# Designing a minibinder for the DUF4352 domain-containing protein from Flavobacteriales

The feature that stands out at this site is a phenylalanine on one of the target's strands, with a second phenylalanine close by in sequence. Beside them lie a tyrosine, a proline-glycine loop and several lysines, so a binder here has to deal with both greasy and charged surface. The structures and the binding outcomes below all came from computer prediction; nothing was measured at the bench.

Target sequence, DUF4352 domain-containing protein: MRGPILHIKLFTISLLLFSFTSLSNESKWNLIYQSDEVTIETKNHNCDFSDAYDQEFIFLRITNLTNSSLSLSYYLELWYDNECINCENKKPEYEKSFNLNARETIISDCINKSNESKIFVKFSLPLSKMPGVNKIVKLTNFELKNISLKYD

Starting binder, 94 residues: MEIKSKLLKKTEDEVIYEYEVEYEKDGEKKKYHFLVKIRKLKGLPNLNAVNLKQFDPEDGELIFEMEFIIQNDDLEKGHKFATELVKLIVESKS

Predicted complex (target, then binder):
């Protein structure tokens, strides 16, 4: 190996290691459900809307793996500070449904106007300005129950 | 900021407030429309689910929704809390 080429390779390896270290600190999509028809992945994401408050969500990425339109549904069970808020009394607002075109991926973002594809984790705001509130609790667990698919 | 609120529903377990807000900043006046629901979580003392929905005041389409859980010992303070939450969100969006 010529000396200039060796220096370039060492520099490239060092850059890759630095980049890998930086990437290891970023949130990644986690696969939580896989079938022949769909995948469901999650990622924690902080939406910085203003200096006054931040919201952290779990984003969903849902992919239709088929060449057909699908309807996906499930019930979303939620735990805040280790207490399930909806396990014993099922509420319609936690029933989720999605229409997926062939090969379509639906992905959450901060701008999406509904909560259908994102799960609230925590809300950071000045509690001293919130009358009657002792604590805002944080999401500690969630589950997708009774996942159901229908071909359209 | 001008805030009009209306109690839409009150039961033993749940309260819903409707808000119409006008806010002027930097010479621009904007209108906002919210529903804030505060619901007791059965069997979990002093825990309440808060759901806030923002709608476009002209066409009624949902713009924004948030949901979170608070520890609150009195639903009668819920109107004050909901009002301060609405103020915070309006001020943060302008």
């Amino acid at each position: 190996m010529r000396g200039p080429i060796l220096h370039i390779k060492l520099f490239t390896i060092s850059l890759l290691l630095f980049s890998f270290t930086s990437l290891s600190n970023e949130s990644k999509w986690n696969l939580i459900y896989q079938s022949d028809e769909v995948t469901i992945e999650t990622k924690n994401h902080n939406c910085d809307f203003s200096d006054a408050y931040d919201q952290e969500f779990i984003f969903l990425r849902i992919t239709n793996l088929t060449n057909s339109s699908l309807s996906l549904s499930y019930y979303l069970e939620l735990w805040y500070d280790n207490e399930c808020i909806n396990c014993e009394n099922k509420k319609p607002e936690y029933e989720k449904s999605f229409n997926l075109n062939a090969r379509e991926t639906i992905i959450s973002d901060c701008i999406n106007k509904s909560n259908e594809s994102k799960i609230f984790v925590k809300f950071s705001l000045p509690l001293s300005k919130m009358p009657g509130v002792n604590k805002i609790v944080k999401l500690t667990n969630f589950e997708l129950k009774n996942i159901s698919l229908k071909y359209d | 900021m001008e805030i009009k609120s209306k109690l839409l529903k009150k039961t033993e377990d749940e309260v819903i407030y409707e808000y119409e807000v006008e806010y002027e900043k930097d010479g621009e006046k904007k209108k906002y429309h919210f529903l804030v629901k505060i619901r007791k979580l059965k069997g979990l003392p002093n825990l309440n689910a808060v759901n806030l929905k923002q709608f476009d005041p002209e066409d009624g389409e949902l713009i924004f929704e948030m949901e979170f859980i608070i520890q609150n010992d009195d639903l009668e303070k819920g109107h004050k809390f909901a009002t301060e939450l609405v103020k915070l969100i309006v001020e943060s969006k302008s």

The standout residue is the target's Phe123, and its neighbor is Phe120. In the starting model, the binder met them with Met66 and Phe68 on its fifth strand. Further along that strand, Ile69 packed on the target's Tyr80 and Val137, Ile70 packed on Val133, and Gln71 paired backbone to backbone with Asn134 and Lys135. The binder's helix covered the target's Tyr53, Met130 and Pro131. At the other edge, the binder's Arg39 formed a salt bridge with the target's Glu93. Each candidate below was built on the best design so far and compared with it.

## 1. Leucine 62 to alanine, isoleucine 70 to glutamate, leucine 85 to methionine

This candidate ranked far worse, so the starting design stayed the best design so far. Ile70 had packed on the target's Val133, while Leu62 and Leu85 had only grazed Lys113 and Met130. The model could not place the altered binder with confidence, so no new contacts can be read. Glutamate's charge probably suited the greasy spot beside Val133 badly, though the three swaps were never separated.

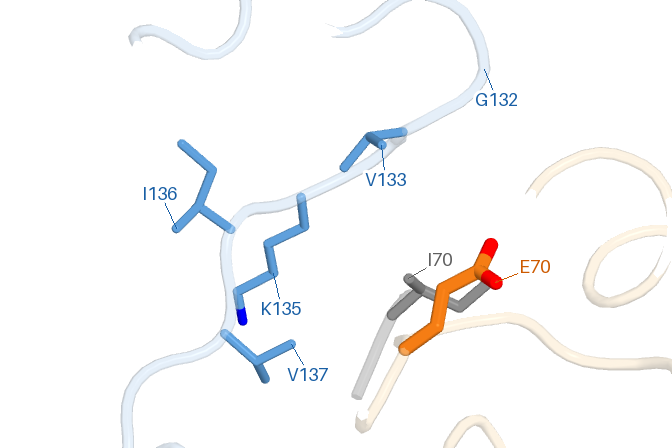
Isoleucine 70 to glutamate, with the old side chain in gray, the new one in orange and target residues including Val133 and Val137 in blue. Dashes in these pictures mark polar contacts in a single prediction; the text goes by what most predictions agree on, which may be fewer bonds.

## 2. Isoleucine 69 to lysine, isoleucine 70 to glutamine, lysine 77 to tryptophan

This trio was predicted to bind more weakly than the starting design, which was kept. Before the swaps, the binder's Ile69 sat against the target's Tyr80 and Val137, Ile70 against Val133, and Lys77 against Gly132. Afterward the model offered no trustworthy placement for any of the three. A likely factor is that lysine brought a charge to a position that had been buried against greasy side chains.

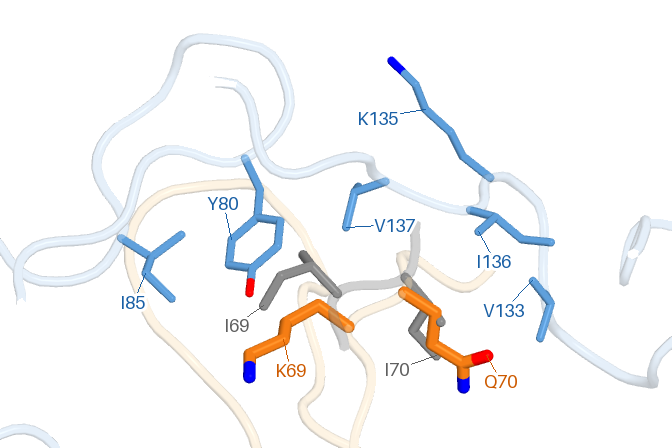
Isoleucine 69 to lysine and isoleucine 70 to glutamine, near the target's Tyr80, Val133 and Val137.

## 3. Methionine 66 to leucine, phenylalanine 68 to leucine

In silico, this pair performed about level with the starting design, and it was not carried forward. Both positions face the target's phenylalanines. Leu66 kept its contact with Gln55 but lost Phe123, and Leu68 kept Phe120 but also lost Phe123. On the binder's helix, Leu88 picked up Phe123 and let go of Ala52. Since greasy side chains replaced greasy side chains, the character of the patch probably changed little.

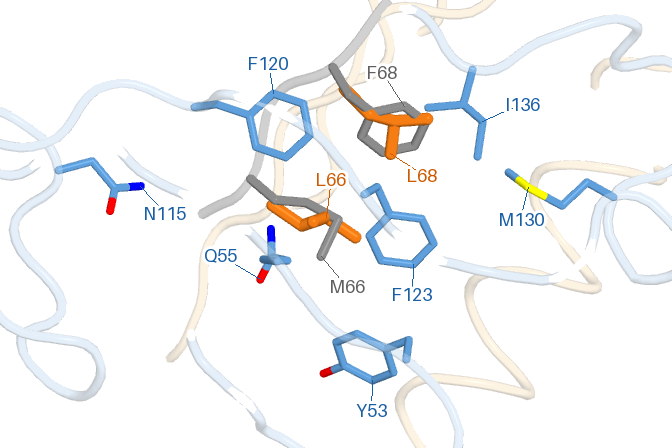
Methionine 66 to leucine and phenylalanine 68 to leucine, near the target's Gln55, Phe120 and Phe123.

## 4. Isoleucine 63 to tryptophan, isoleucine 89 to valine

The swaps left the predicted ranking about where it was, and the starting design remained the reference. Ile63, on the binder's fifth strand, had only brushed the target's Lys113, whereas Trp63 packed on it. On the helix, the smaller Val89 kept just a light touch on Tyr53, where Ile89 had packed. The binder's Asn72 also lost its hydrogen bond to the backbone of Gly132. The gain from a larger side chain at 63 may have been offset by these losses.

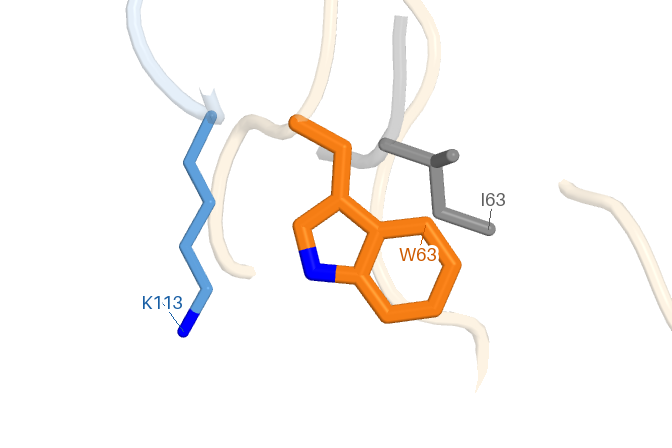
Isoleucine 63 to tryptophan, near the target's Lys113.

## 5. Isoleucine 63 to serine, methionine 66 to serine, asparagine 72 to aspartate

This candidate ranked worse, and the starting design was retained. Met66 had packed on the target's Gln55 and Phe123, and Asn72 had used its side chain to hydrogen-bond the backbone of Gly132. Ile63 had contributed little. With all three changed, the model gave no reliable placement. Serine is much smaller than methionine, so it probably could not cover the same surface, but the other two swaps may share the blame.

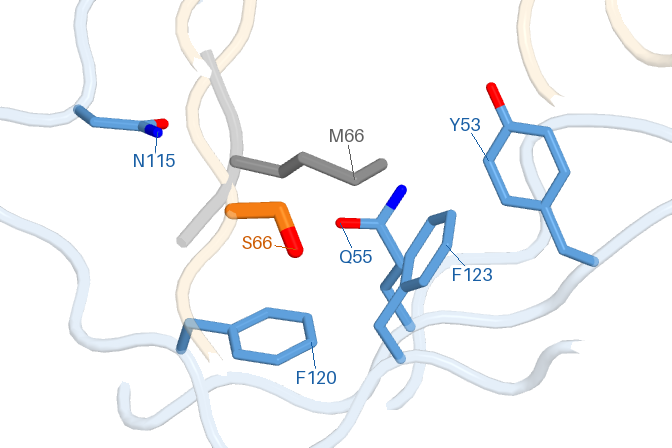
Methionine 66 to serine, near the target's Gln55, Phe120 and Phe123.

## 6. Glutamate 67 to phenylalanine, glutamine 71 to asparagine, glutamate 84 to alanine

No real change was predicted here, and the candidate was not adopted. The binder's Glu67 had sat near the target's Glu93, like charge against like; Phe67 packed on Tyr94 instead. Asn71 kept the backbone pairing with Asn134 and Lys135 and added a hydrogen bond to Asn134. Ala84 still packed on Met130 and Pro131, while Asn72 lost its bond to the backbone of Gly132. Removing a charge clash looks useful on paper, yet any benefit was perhaps balanced elsewhere.

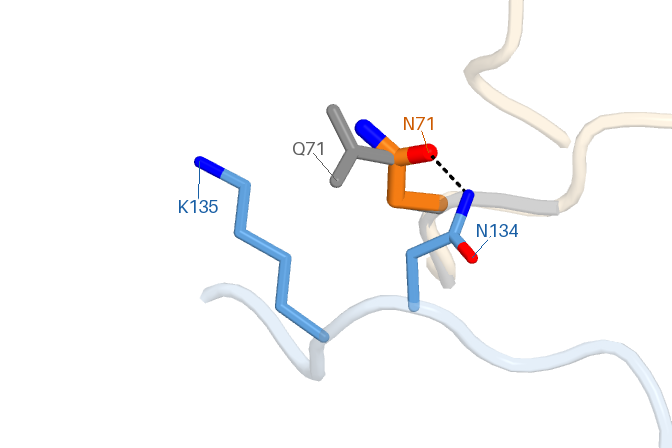
Glutamine 71 to asparagine, near the target's Asn134 and Lys135.

## 7. Leucine 41 to arginine, isoleucine 69 to leucine, aspartate 73 to glutamate

Together these swaps were expected to hurt binding, and the starting design stayed in place. In that design the binder's Leu41 packed on the target's Ile85, Ile69 packed on Tyr80 and Val137, and Asp73 lightly touched Gly132. The changed version had no dependable pose to compare. Arginine's charge was probably a poor match for Ile85, but the trial cannot say how much the gentler swap at 69 mattered.

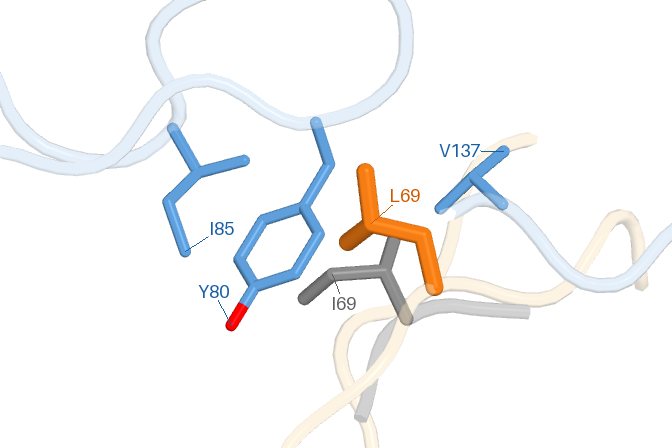
Isoleucine 69 to leucine, near the target's Tyr80, Ile85 and Val137.

## 8. Leucine 88 to phenylalanine, isoleucine 89 to valine

This candidate finished roughly even with the starting design in silico and was set aside. Phe88, on the binder's helix, kept Tyr53, lost Ala52 and reached Leu125, Pro126 and Met130 on the target. Phe68 also gained Leu125. Against that, Val89 no longer held a steady contact with Tyr53, and Lys77 came away from Gly132. The larger aromatic ring seems to have bought new contacts at the cost of old ones.

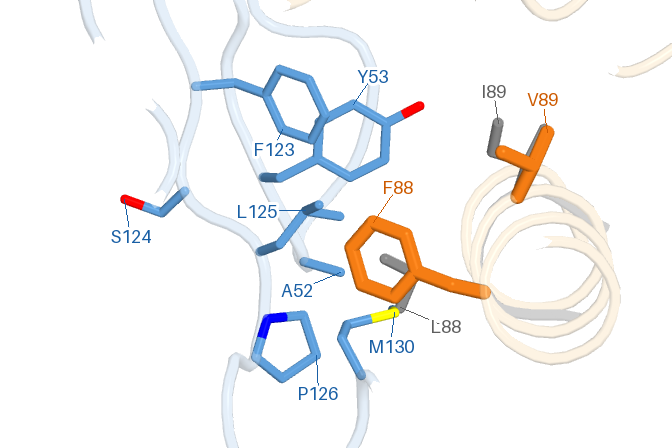
Leucine 88 to phenylalanine and isoleucine 89 to valine, near the target's Ala52, Tyr53, Leu125 and Met130.

## 9. Isoleucine 69 to alanine, glutamine 71 to isoleucine, serine 92 to glutamate

The trio underperformed the starting design in silico, so nothing was carried forward. Ile69 had filled the space by the target's Tyr80 and Val137, Gln71 had packed on Asn134 and Lys135, and Ser92 had rested on Tyr53. No confident arrangement emerged after the swaps. Alanine was probably too small to replace Ile69, though isoleucine beside polar Asn134 and Lys135 could also have hurt.

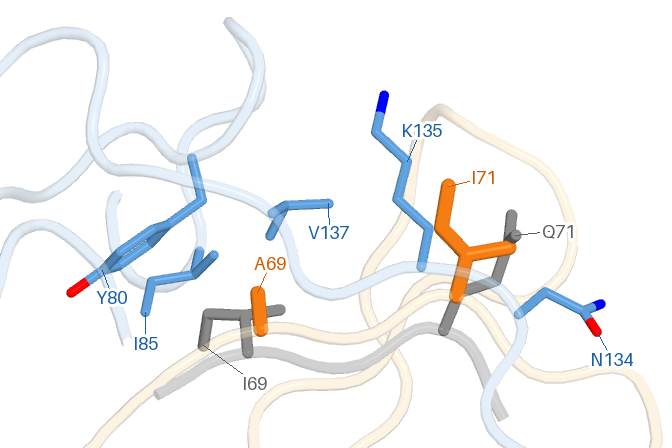
Isoleucine 69 to alanine and glutamine 71 to isoleucine, near the target's Tyr80, Asn134, Lys135 and Val137.

## 10. Glutamate 65 to phenylalanine, methionine 66 to asparagine, glutamine 71 to aspartate

This candidate ranked far better and became the best design so far. Phe65 packed on the target's Lys113, where Glu65 had packed on Asn115 and bonded to it through its own backbone. Asn66 gave up Met66's packing on Phe123 for a hydrogen bond to Gln55. Asp71 hydrogen-bonded Asn134 and stayed against Lys135. On the helix, Phe81 gained Phe123 and Leu85 gained Tyr53, while Asn72 lost its bond to Gly132. A short acid beside Lys135 makes sense by charge, but the credit cannot be divided among the three swaps.

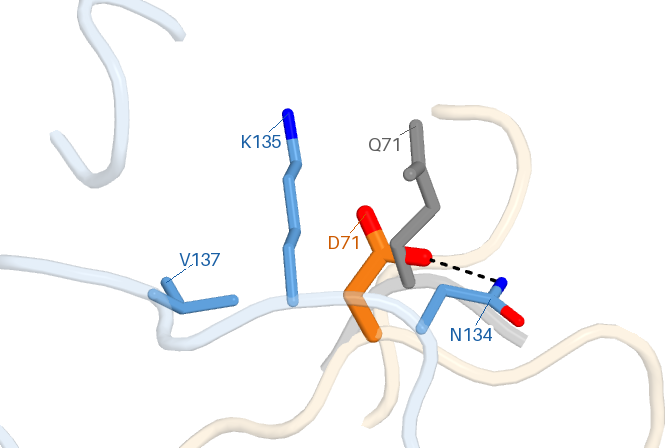
Glutamine 71 to aspartate, near the target's Asn134, Lys135 and Val137.

## 11. Asparagine 66 to alanine, aspartate 71 to asparagine

Measured against the new reference, this pair was predicted to bind far more weakly and was dropped. Ala66 only skimmed the target's Gln55, where Asn66 had hydrogen-bonded it. Asn71 kept its hydrogen bond to Asn134 and even gained backbone pairing with Lys135, but the nearby Asp73 lost its own bond to Asn134. Alanine's side chain cannot hydrogen-bond, which may explain part of the drop; the loss of negative charge at 71 may be another part.

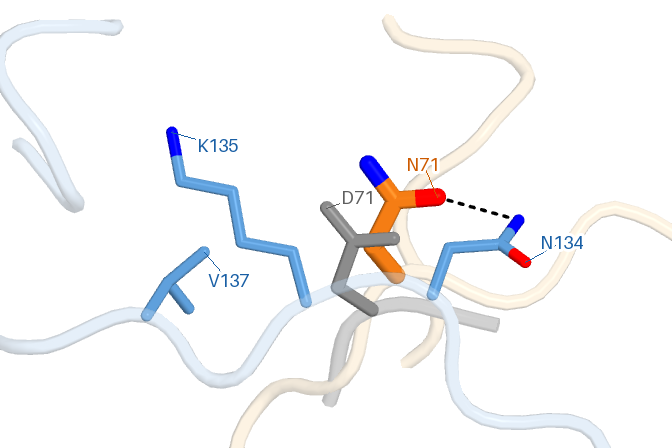
Aspartate 71 to asparagine, near the target's Asn134, Lys135 and Val137.

## 12. Lysine 37 to arginine, leucine 47 to isoleucine

Mild as they look, these swaps ranked far worse, and the best design so far was unchanged. The binder's Lys37 had barely met the target's Glu93, and Arg37 held no steady contact at all. Leu47 had packed on Val137, while Ile47 only grazed Val137 and Ile85. Phe64 gained Asn112. The weaker packing at 47 points in the right direction, but these contacts do not account for so large a fall.

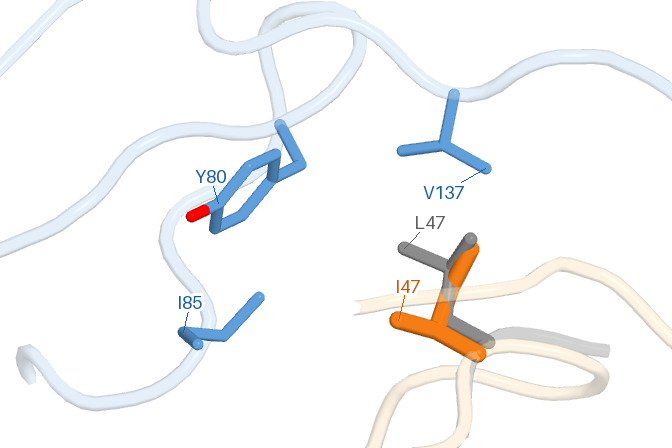
Leucine 47 to isoleucine, near the target's Tyr80, Ile85 and Val137.

## 13. Glutamate 67 to methionine, isoleucine 70 to phenylalanine, glutamate 84 to glutamine

This combination was expected to hurt badly, and it was rejected. In the best design so far, the binder's Ile70 packed on the target's Val133, Glu84 packed on Pro131, and Glu67 scarcely reached Phe120. The model had no confident pose for the new version. Phenylalanine is larger than isoleucine and may not have fitted beside Val133, although the swaps at 67 and 84 cannot be ruled out.

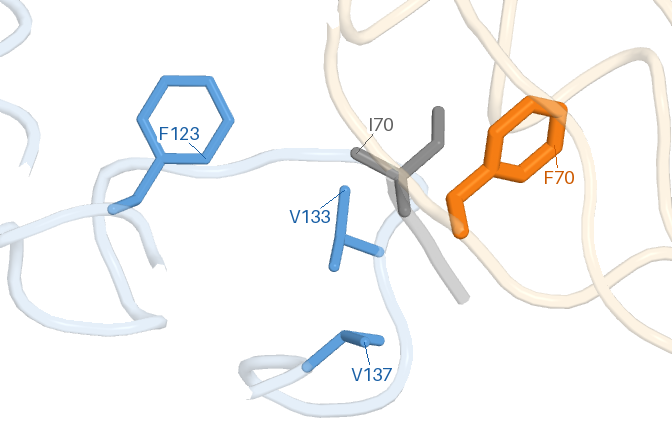
Isoleucine 70 to phenylalanine, laid onto the earlier design's pose, near the target's Phe123, Val133 and Val137.

## 14. Leucine 41 to isoleucine, glutamate 67 to aspartate

The pair outperformed its parent in silico by a plain margin and became the best design so far. Ile41 packed on the target's Ile85 just as Leu41 had, and Asp67 touched Phe120 as lightly as Glu67 had. The one new contact was Phe64 on Asn112. Both swaps preserved the chemistry, greasy for greasy and acid for acid, and the contacts do not really explain the gain.

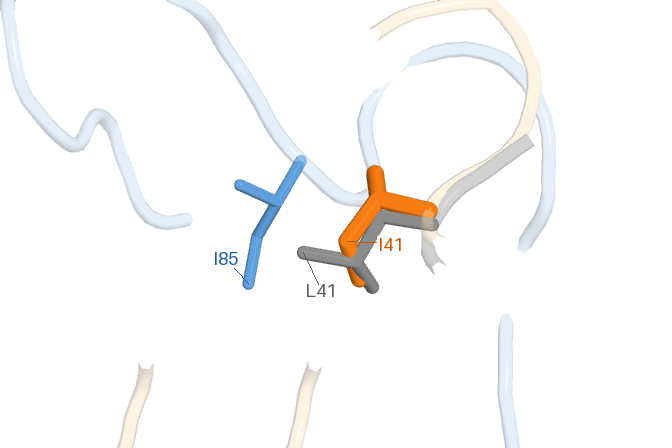
Leucine 41 to isoleucine, near the target's Ile85.

## 15. Aspartate 71 to glutamate, leucine 85 to arginine

This candidate ranked worse, leaving the best design so far as it was. Glu71 kept its backbone pairing with the target's Asn134 and its contact with Lys135, but lost the extra hydrogen bond to Asn134. Asp73 lost its bond there too. Arg85 packed on Tyr53 and Phe123, and Ile69 gained Phe120, while Phe81 lost Pro131. The longer acid may fit less well beside Asn134, but the arginine could be equally responsible.

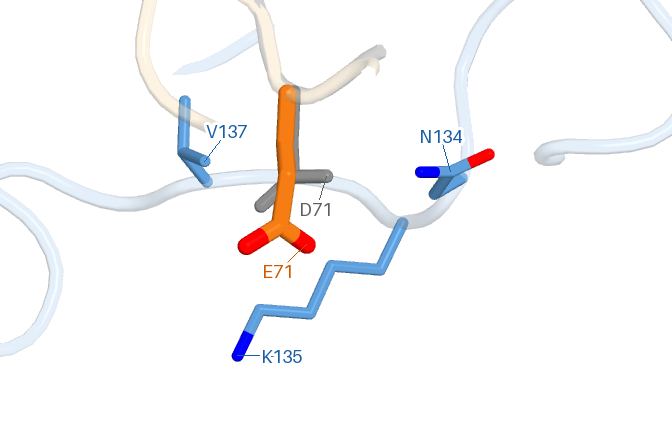
Aspartate 71 to glutamate, near the target's Asn134, Lys135 and Val137.

## 16. Leucine 44 to lysine, phenylalanine 65 to threonine

The result was close to a tie, and the swaps were not carried forward. Lys44 formed a salt bridge with the target's Glu83 but lost the packing on Ile85. Thr65 gave up Lys113 and the backbone pairing with Asn112, then bonded to Asn115 through its backbone. Asp67 also gained a hydrogen bond to Asn115, and Ile69 gained Phe120. The new polar contacts probably made up for the greasy ones that were lost.

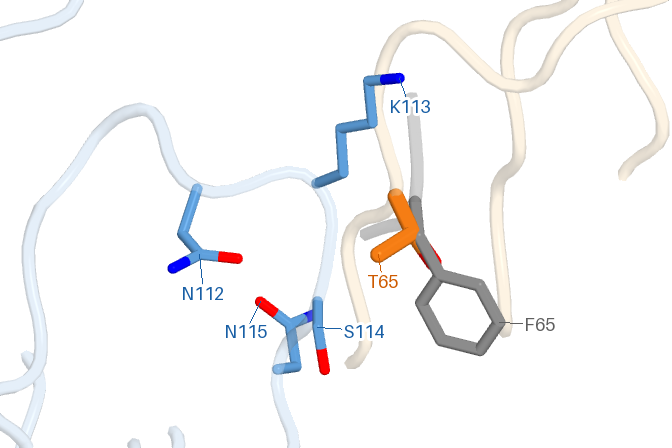
Phenylalanine 65 to threonine, near the target's Asn112, Lys113, Ser114 and Asn115.

## The best design overall

The overall best was the candidate from trial 14, which ranked far better than the starting design. It carried five swaps: leucine 41 to isoleucine, glutamate 65 to phenylalanine, methionine 66 to asparagine, glutamate 67 to aspartate and glutamine 71 to aspartate.

Final binder sequence: MEIKSKLLKKTEDEVIYEYEVEYEKDGEKKKYHFLVKIRKIKGLPNLNAVNLKQFDPEDGELIFFNDFIIDNDDLEKGHKFATELVKLIVESKS

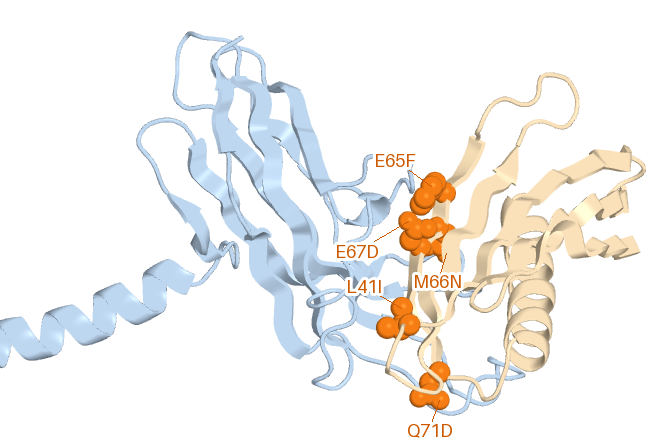
The whole final complex, with the target in pale blue, the binder in pale orange and the side chains that differ from the start as orange spheres.

## What this target wants from a binder

The predictions favored a greasy core on the binder's fifth strand. Isoleucine served at 69, against the target's Tyr80 and Val137, and at 70, against Val133. Every candidate that altered either position ranked worse, whether the newcomer was charged, polar, smaller or larger, but other swaps always came along. Position 41 called for a greasy side chain against Ile85, and leucine 47 was best left alone.

At 71, the predictions favored aspartate, near the target's Asn134 and Lys135. Asparagine was neutral in one background and part of a steep loss in another, while isoleucine and glutamate appeared only in losing combinations. At 66, asparagine bonding to Gln55 belonged to the best design; leucine was tolerated earlier, but serine and alanine came with losses. Phenylalanine at 65 arrived with a large gain, yet threonine later did about as well.

The helix looked more forgiving at 88 and 89, where phenylalanine and valine cost little overall. Position 85 was less clear, since methionine and arginine both came with losses. The safest reading is to keep the greasy core intact, put a short acid by Asn134 and Lys135, and avoid charge against Val133, Val137 and Ile85. Whether any of these designs truly binds remains unknown.